Q: A lone phenylalanine, the site's only aromatic residue, sits in a loop beside helices rich in valine and leucine. The target is a homeodomain-like domain-containing protein from Solirubrobacter: MSPAAGRILTELQRALTASEPLDALAALTQLRAALDTYEHEQVRRALAQGESFAAIAREVGISRQAAHRRYRGLAAAPTFTPQTLRVLQLARGEAARLDADVVEVEHVVRVLVGRAHPSPAGTGPTQIGPRLRAILRELDRPIEVDDVRRALQAAVAV

The starting design is an 86-residue minibinder: MSERELQAMEIRYADGSVHVIFKSPNSPGEPSVVFLRVDADGNPVGGIRYVVDVETLEIVRREVLSLEEVQAELDRYRAELEEAAS

Backbone model:
Amino acid sequence: MSPAAGRILTELQRALTASEPLDALAALTQLRAALDTYEHEQVRRALAQGESFAAIAREVGISRQAAHRRYRGLAAAPTFTPQTLRVLQLARGEAARLDADVVEVEHVVRVLVGRAHPSPAGTGPTQIGPRLRAILRELDRPIEVDDVRRALQAAVAV
Amino acid sequence: MSERELQAMEIRYADGSVHVIFKSPNSPGEPSVVFLRVDADGNPVGGIRYVVDVETLEIVRREVLSLEEVQAELDRYRAELEEAAS
Repeated sequence: MSPAAGRILTELQRALTASEPLDALAALTQLRAALDTYEHEQVRRALAQGESFAAIAREVGISRQAAHRRYRGLAAAPTFTPQTLRVLQLARGEAARLDADVVEVEHVVRVLVGRAHPSPAGTGPTQIGPRLRAILRELDRPIEVDDVRRALQAAVAV
Repeated sequence: MSERELQAMEIRYADGSVHVIFKSPNSPGEPSVVFLRVDADGNPVGGIRYVVDVETLEIVRREVLSLEEVQAELDRYRAELEEAAS
């Protein structure tokens, strides 16, 4: 079944039967790693079945924010429309023109009100700022920084 | 084709929920941009309006929208999409 499940059983047995303390500690270290791997497998399955990060956080005993941090990348990546990719590319250009190191709400707003300046593809920062991130986190499934970065890089390739 | 292709953003999540961000009218001389979230069934979850000074492009006001206001903005957006498709 799961290789991590097999390792949990093996390392648990090693830890409980070790005659030397250092051997028990080594087994416990391996057990902890196997448990973490198995936990991430179960979280991935839960997300695939439609469970929210809030529900996962409750079962794990952590905050929703901590669950988003711990398990980011396990949910399927969001889909960006071609129009969205063009707006994000222009917002990167606006951030660069204004000497900003992140893309923020004001850069998106400038593009959408029709005041963006032309800029070469791939110009500007690929990180989103705290206010834009907060808006996207308002719900259970925040957009991840890496998802936005990948979308911006994909728009350049097109 | 038309500049309408640059008037909205849509970010679609695997669970079917969506962020929709677009330019929306507010009052004379004060355009706005709304950031809306809808769930997988199309129901409003939340939204924020940023009111913009048309000359400086600075955000002058941030308003948290009621669910009724989010629905109204969604209805306006969907009507505009239908008009653009004709």

How do they meet?

A: The binder's first strand runs along the target loop carrying that phenylalanine, F80, while its other strands face target residues such as V109, L112 and I135. Every structure and outcome here is a model's prediction, untested by experiment. Each step is compared with the parent, the best design so far.

Q: Does R12L reduce binding to the target?

A: No, predicted binding holds, and the parent stays. In the binder's first strand, R12 makes a backbone-to-backbone hydrogen bond with the target's T79. Leucine keeps that bond, which probably explains why the arginine side chain can be spared.

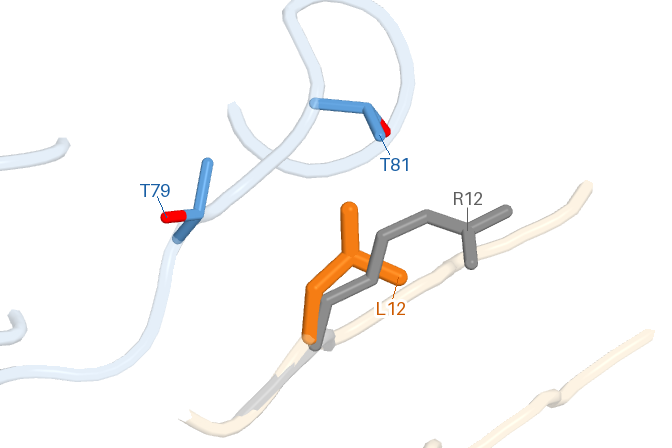
R12L beside the target's T79 and T81, with the old side chain gray, the new one orange and target residues blue. Each close-up shows one of several predicted models, with close polar atoms joined by dashes; a bond that most other predictions lack is treated as absent in the text.

Q: If the binder carried A8H, would its binding get stronger?

A: No, it is expected to stay about the same, so the swap is left behind. In the loop before the first strand, A8 only grazes the target's Q83, T84, V87 and L112. The larger histidine rests against Q83, and the binder's H19 reaches the target's L139, without a clear benefit.

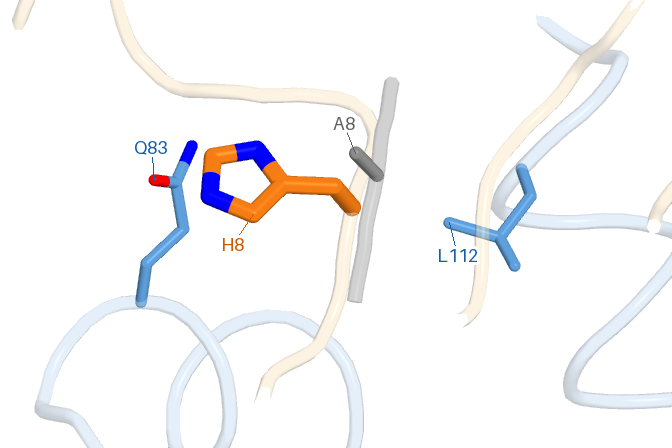
A8H with the target's Q83 and L112.

Q: Give me a call on M9L with I11L: keep, cut, or indifferent?

A: Cut; predicted binding worsens. Both lie in the first strand, where M9 nestles against the target's T84, V87 and L88, and I11 against P78, F80 and I143. The variant cannot be placed reliably. Leucine is just as nonpolar but branches differently, so shape may matter at one or both positions.

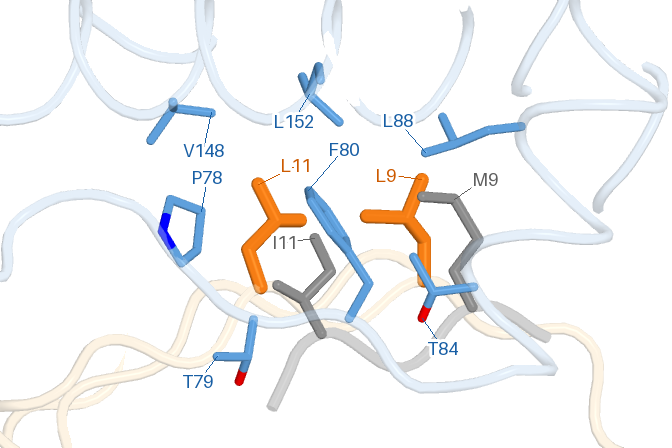
M9L and I11L near the target's P78, F80, T84 and L88.

Q: Following R37H, how does the binder compare with the parent?

A: It binds comparably in the model, so the parent stands. R37, in the third strand, leans on the target's L139. Histidine keeps that contact, hydrogen-bonds to the L139 backbone and reaches D140 and R141, yet touching more of this loop brings no evident gain.

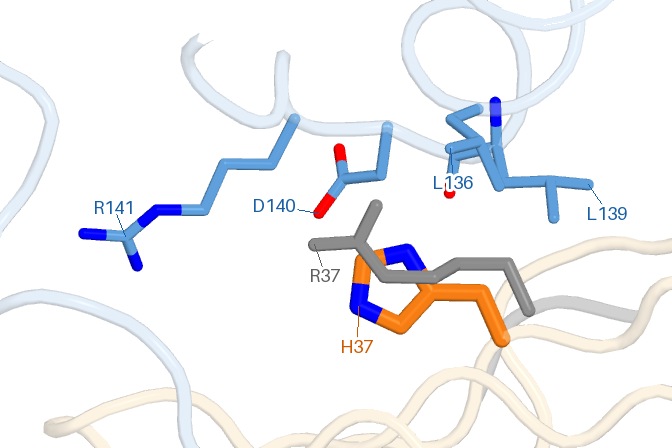
R37H with the target's L139, D140 and R141.

Q: Does A8H together with R37V reduce binding?

A: No, the pair increases predicted binding and gives the new parent. H8 again settles against the target's Q83, while the short V37 only brushes L139. A8H alone was neutral, which points to the valine or the combination, but the contacts do not explain the gain.

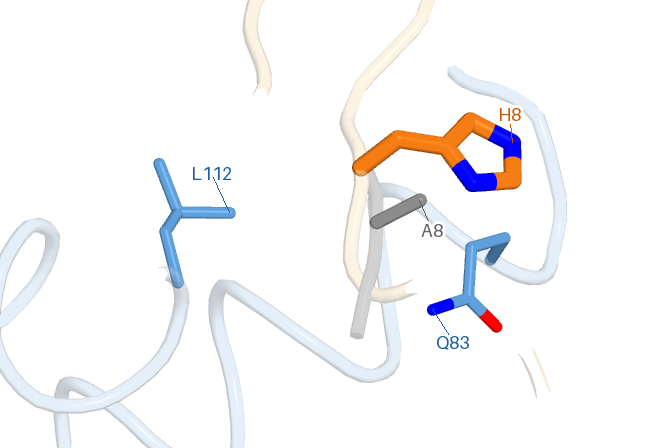
A8H beside the target's Q83 and L112.

Q: If the binder carried M9F, would it bind more strongly?

A: No, it is predicted to weaken sharply, and the swap is dropped. M9 lies against the target's T84, V87 and L88, whereas phenylalanine loses V87. A rigid ring probably cannot follow this helix surface as flexible methionine does.

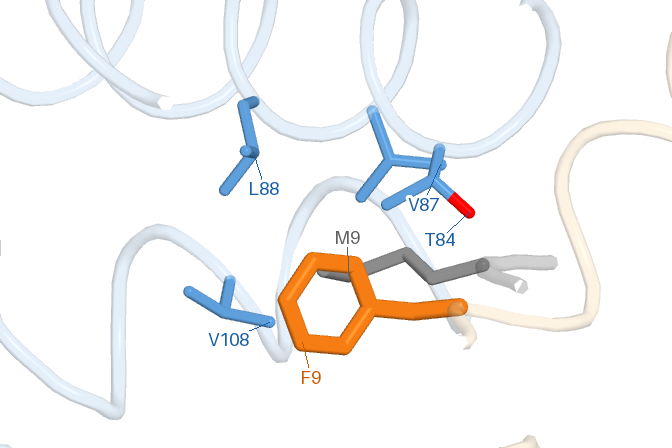
M9F among the target's T84, V87, L88 and V108.

Q: What is the call on E10P with A14M?

A: Cut; computed binding falls steeply. E10, in the first strand, has a backbone hydrogen bond with the target's T84, and the loop residue A14 skims L47, G50 and A76. No dependable arrangement emerges for the variant. Proline lacks a backbone NH and tends to disrupt strands, making it a plausible cause, though the bulkier M14 could contribute.

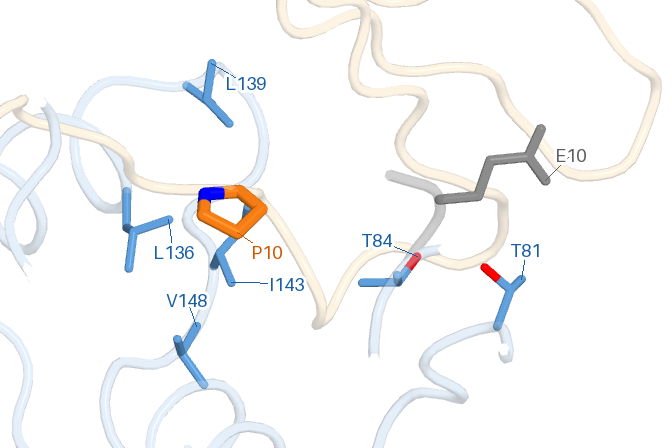
E10P, with the variant overlaid on the earlier design's pose, near the target's T81 and T84.

Q: After K23A, how does binding compare with the parent's?

A: It is predicted to be better, and K23A carries forward. In this parent, the second strand's K23 hardly meets the target's L112 and V113, while alanine sits snugly against both. The binder's E10 also gains a backbone hydrogen bond with the target's T81, and its L57 reaches V113. Removing a long, charged side chain seems to let this nonpolar patch come closer.

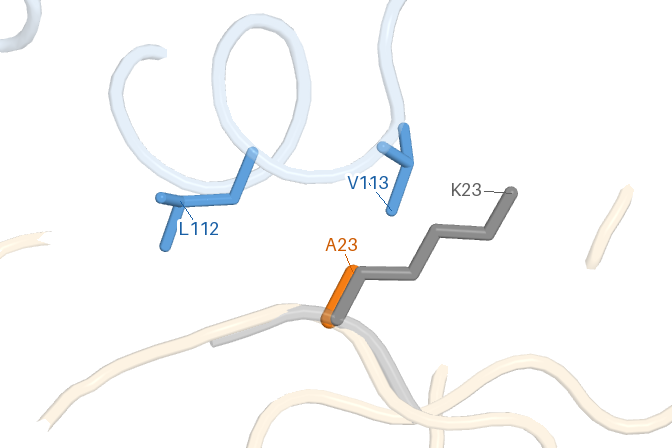
K23A facing the target's L112 and V113.

Q: Do Q7E and I11T reduce binding?

A: Yes, predicted binding drops heavily, so neither is kept. The loop residue Q7 rests on the target's L112, and I11 on P78 and F80; the variant has no trustworthy placement. One swap adds charge beside a leucine, and the other puts a smaller, polar side chain against nonpolar rings. Either could be costly.

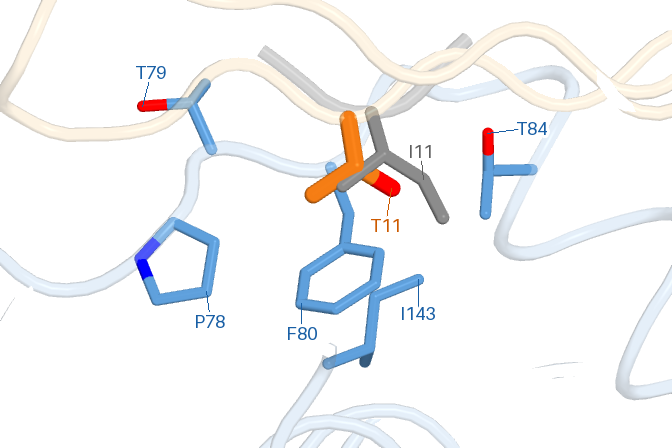
I11T near the target's P78, F80 and I143.

Q: Would M9F combined with V54A make binding stronger?

A: No, the modelled binding is much weaker, and the parent stays. F9 retains methionine's contacts with the target's T84 and V87 and adds L112, while A54, in a loop, preserves valine's backbone hydrogen bond with R115. However, the binder's L6 and H8 lose the target's Q83, and E10 loses its bond with T81. Given the earlier result for M9F alone, the ring is the likelier cause, perhaps by displacing its neighbors.

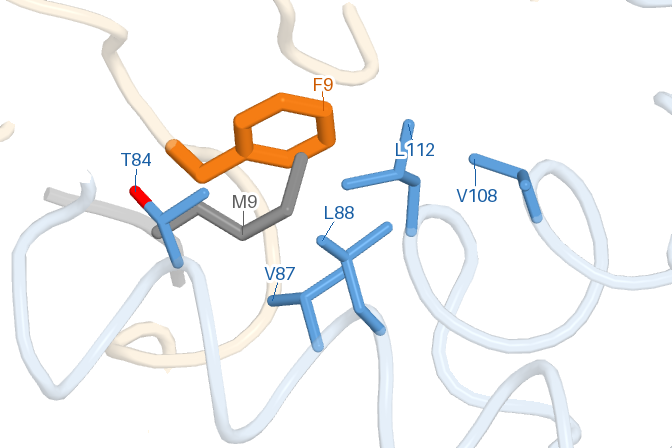
M9F with the target's T84, V87 and L112.

Q: Keep, cut, or indifferent on M9D?

A: Cut; binding is predicted to be far worse. Methionine covers the target's T84 and V87, and with aspartate the complex cannot be modelled with confidence. A short, charged side chain would likely give up that cover and be costly to bury.

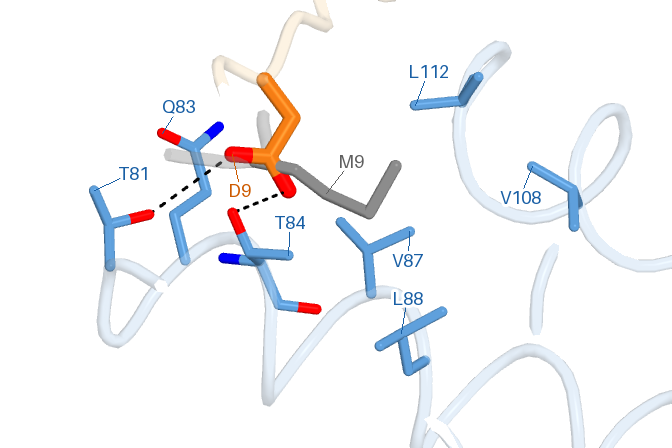
M9D near the target's T84, V87, L88 and L112.

Q: Following F35Y and Y50D, where does the binder stand?

A: It is expected to bind worse than the parent, so both are dropped. In the third strand, F35 touches the target's L139, whereas tyrosine meets I135. In the fourth, Y50 lies on I135 and hydrogen-bonds to E138, while aspartate only skims V105 and I135. Trading that ring for a negative charge near E138 may hurt, but the swaps cannot be separated.

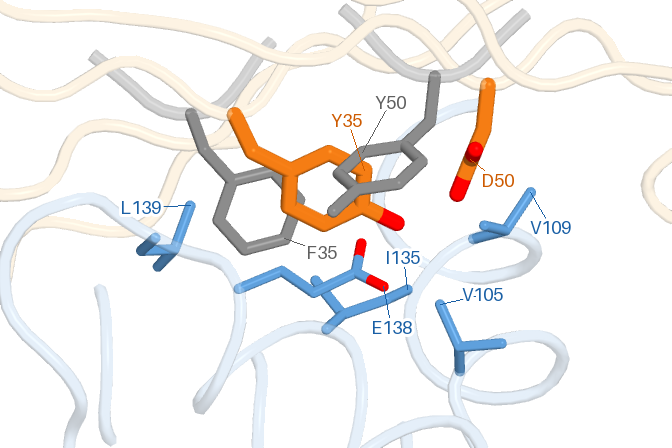
F35Y and Y50D with the target's I135, E138 and L139.

Q: Does R12E with E55D reduce binding?

A: Yes, by a large predicted margin, and the parent is retained. E12 keeps the backbone bond with the target's T79 but loses arginine's contact with T81. In a binder loop, the shorter D55 gives up glutamate's faint touch on the target's R115. These small changes leave the size of the drop unexplained. Leucine was tolerated at position 12 earlier, so negative charge there is one possibility.

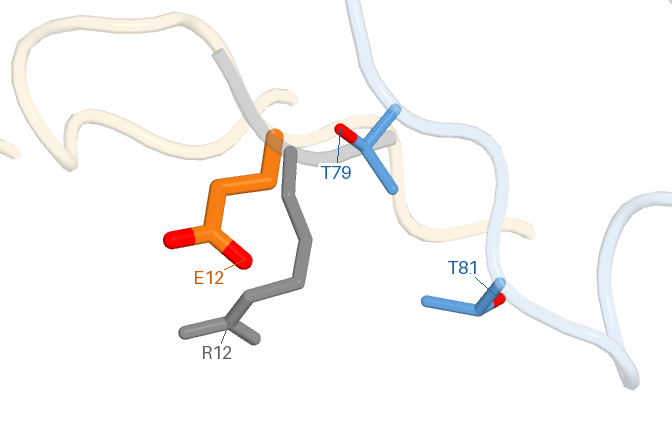
R12E beside the target's T79 and T81.

Q: If the binder carried V54L, would binding strengthen?

A: No, it should stay about level by prediction, leaving the parent in place. Both side chains allow this loop's backbone hydrogen bond with the target's R115. Elsewhere, gains and losses may cancel: the binder's Q7 and I48 reach the target's Q83 and E138, while its S17 loses R141 and its L57 loses V113 and R115.

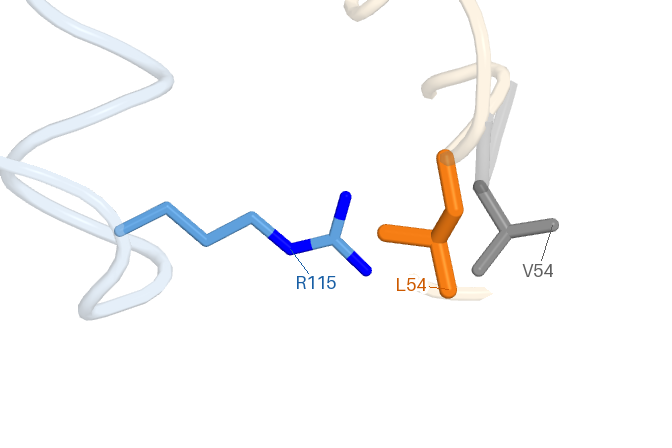
V54L next to the target's R115.

Q: What is your call on L6F with V37R?

A: Keep; predicted binding improves, making this the parent. V37 touches the target's R141, and the restored arginine also reaches D140, forming a salt bridge. In the early loop, F6 loses leucine's backbone hydrogen bond with the target's Q83 and has no lasting contact, although the binder's Q7 gains V111. The charge pairing is an appealing explanation, but neither swap is isolated, and an earlier gain came with removing this same arginine.

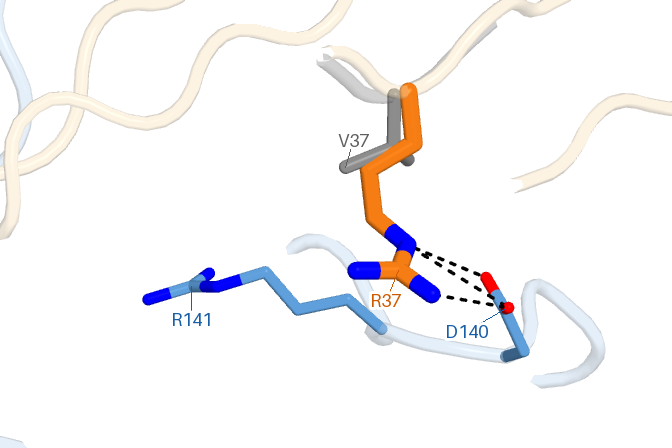
V37R with the target's D140 and R141.

Q: With H8T and E10L, how does the binder compare?

A: It binds worse than the parent in the prediction, so neither carries forward. T8 replaces histidine's packing against the target's Q83 with a hydrogen bond, and L10 keeps glutamate's backbone pairing with T81 and its bond with T84. Yet L10 loses another backbone hydrogen bond with T81, and the binder's I11 and R12 lose the target's I143 and T81, respectively. The first strand may be seated less well.

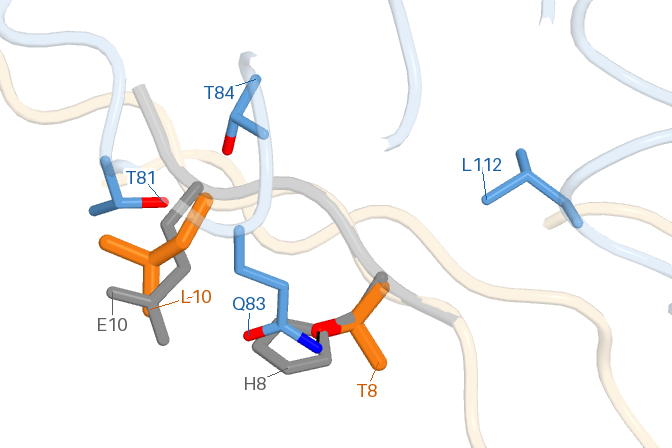
H8T and E10L near the target's T81, Q83 and T84.

Q: Do M9Y and I21W reduce binding?

A: Yes, computed binding falls a long way, and both are discarded. Tyrosine keeps methionine's contacts with the target's T84 and L88 but loses V87 and L112. In the second strand, I21 scarcely reaches the target's L112, while tryptophan spreads across V108, L112, L132 and L136. That extra coverage does not rescue the pair. Tyrosine may repeat phenylalanine's poor fit, though tryptophan could also crowd the interface.

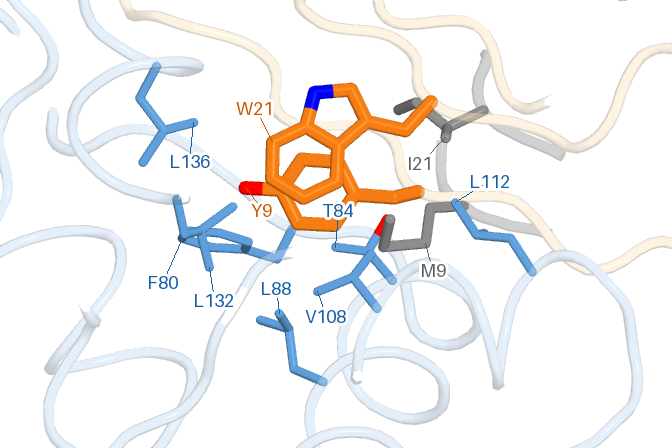
M9Y and I21W among the target's T84, L88, V108, L112, L132 and L136.

Q: Would E10D with Y50L strengthen binding?

A: No, it is predicted to weaken greatly, so the parent stays. D10 still touches the target's T81 and bonds with T84, but loses glutamate's backbone hydrogen bonding with T81. L50 keeps tyrosine's contact with I135 but, having no hydroxyl, loses the hydrogen bond with E138. Either loss could matter.

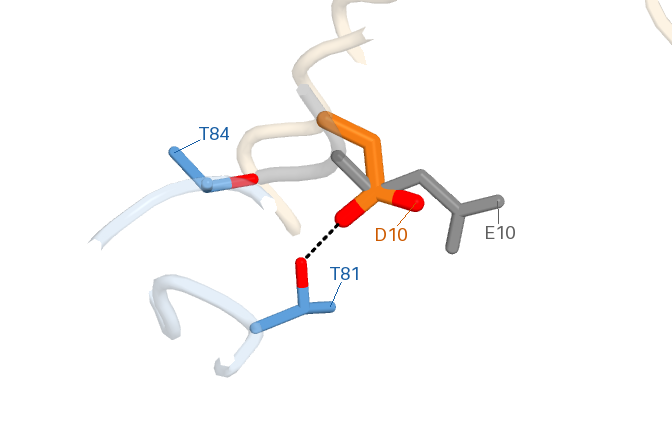
E10D beside the target's T81 and T84.

Q: Which design comes out best overall?

A: The one carrying L6F, A8H and K23A, with R37 restored. It is predicted to bind far better than the start, and its interface is modelled with confidence: MSEREFQHMEIRYADGSVHVIFASPNSPGEPSVVFLRVDADGNPVGGIRYVVDVETLEIVRREVLSLEEVQAELDRYRAELEEAAS

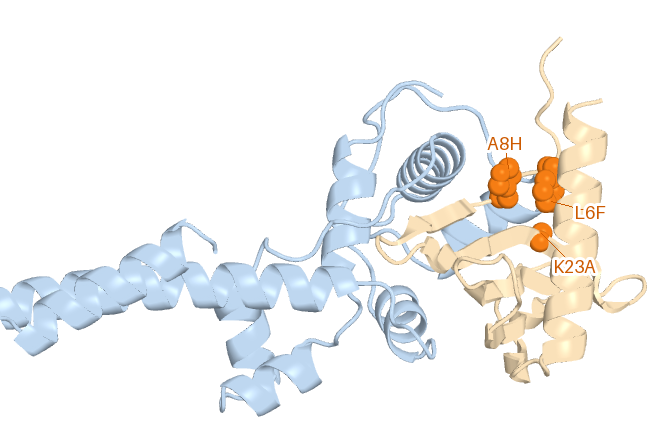
The whole final complex, with the target pale blue, the binder pale orange and side chains that differ from the start as orange spheres.

Q: What does this target want from a binder?

A: The predictions favor a strand whose backbone pairs with the target's T79 and T81, through binder positions 12 and 10. On that strand, they favor flexible, nonpolar M9 against the target's T84, V87, L88 and L112. They also support keeping E10, and I11 against the target's P78, F80 and I143, though those were only changed in pairs.

Beyond that strand, the model prefers small A23 against the target's L112 and V113. Paired swaps suggest keeping F35 and Y50 over the target's L139 and I135, with the tyrosine hydroxyl reaching E138. R37 can pair with the target's D140, but its value seems to depend on context.

The predictions argue against rings or aspartate at binder position 9 and, less certainly, against proline at 10, a polar side chain at 11 and negative charge at 12 or 50. Added contacts alone are no promise of better predicted binding.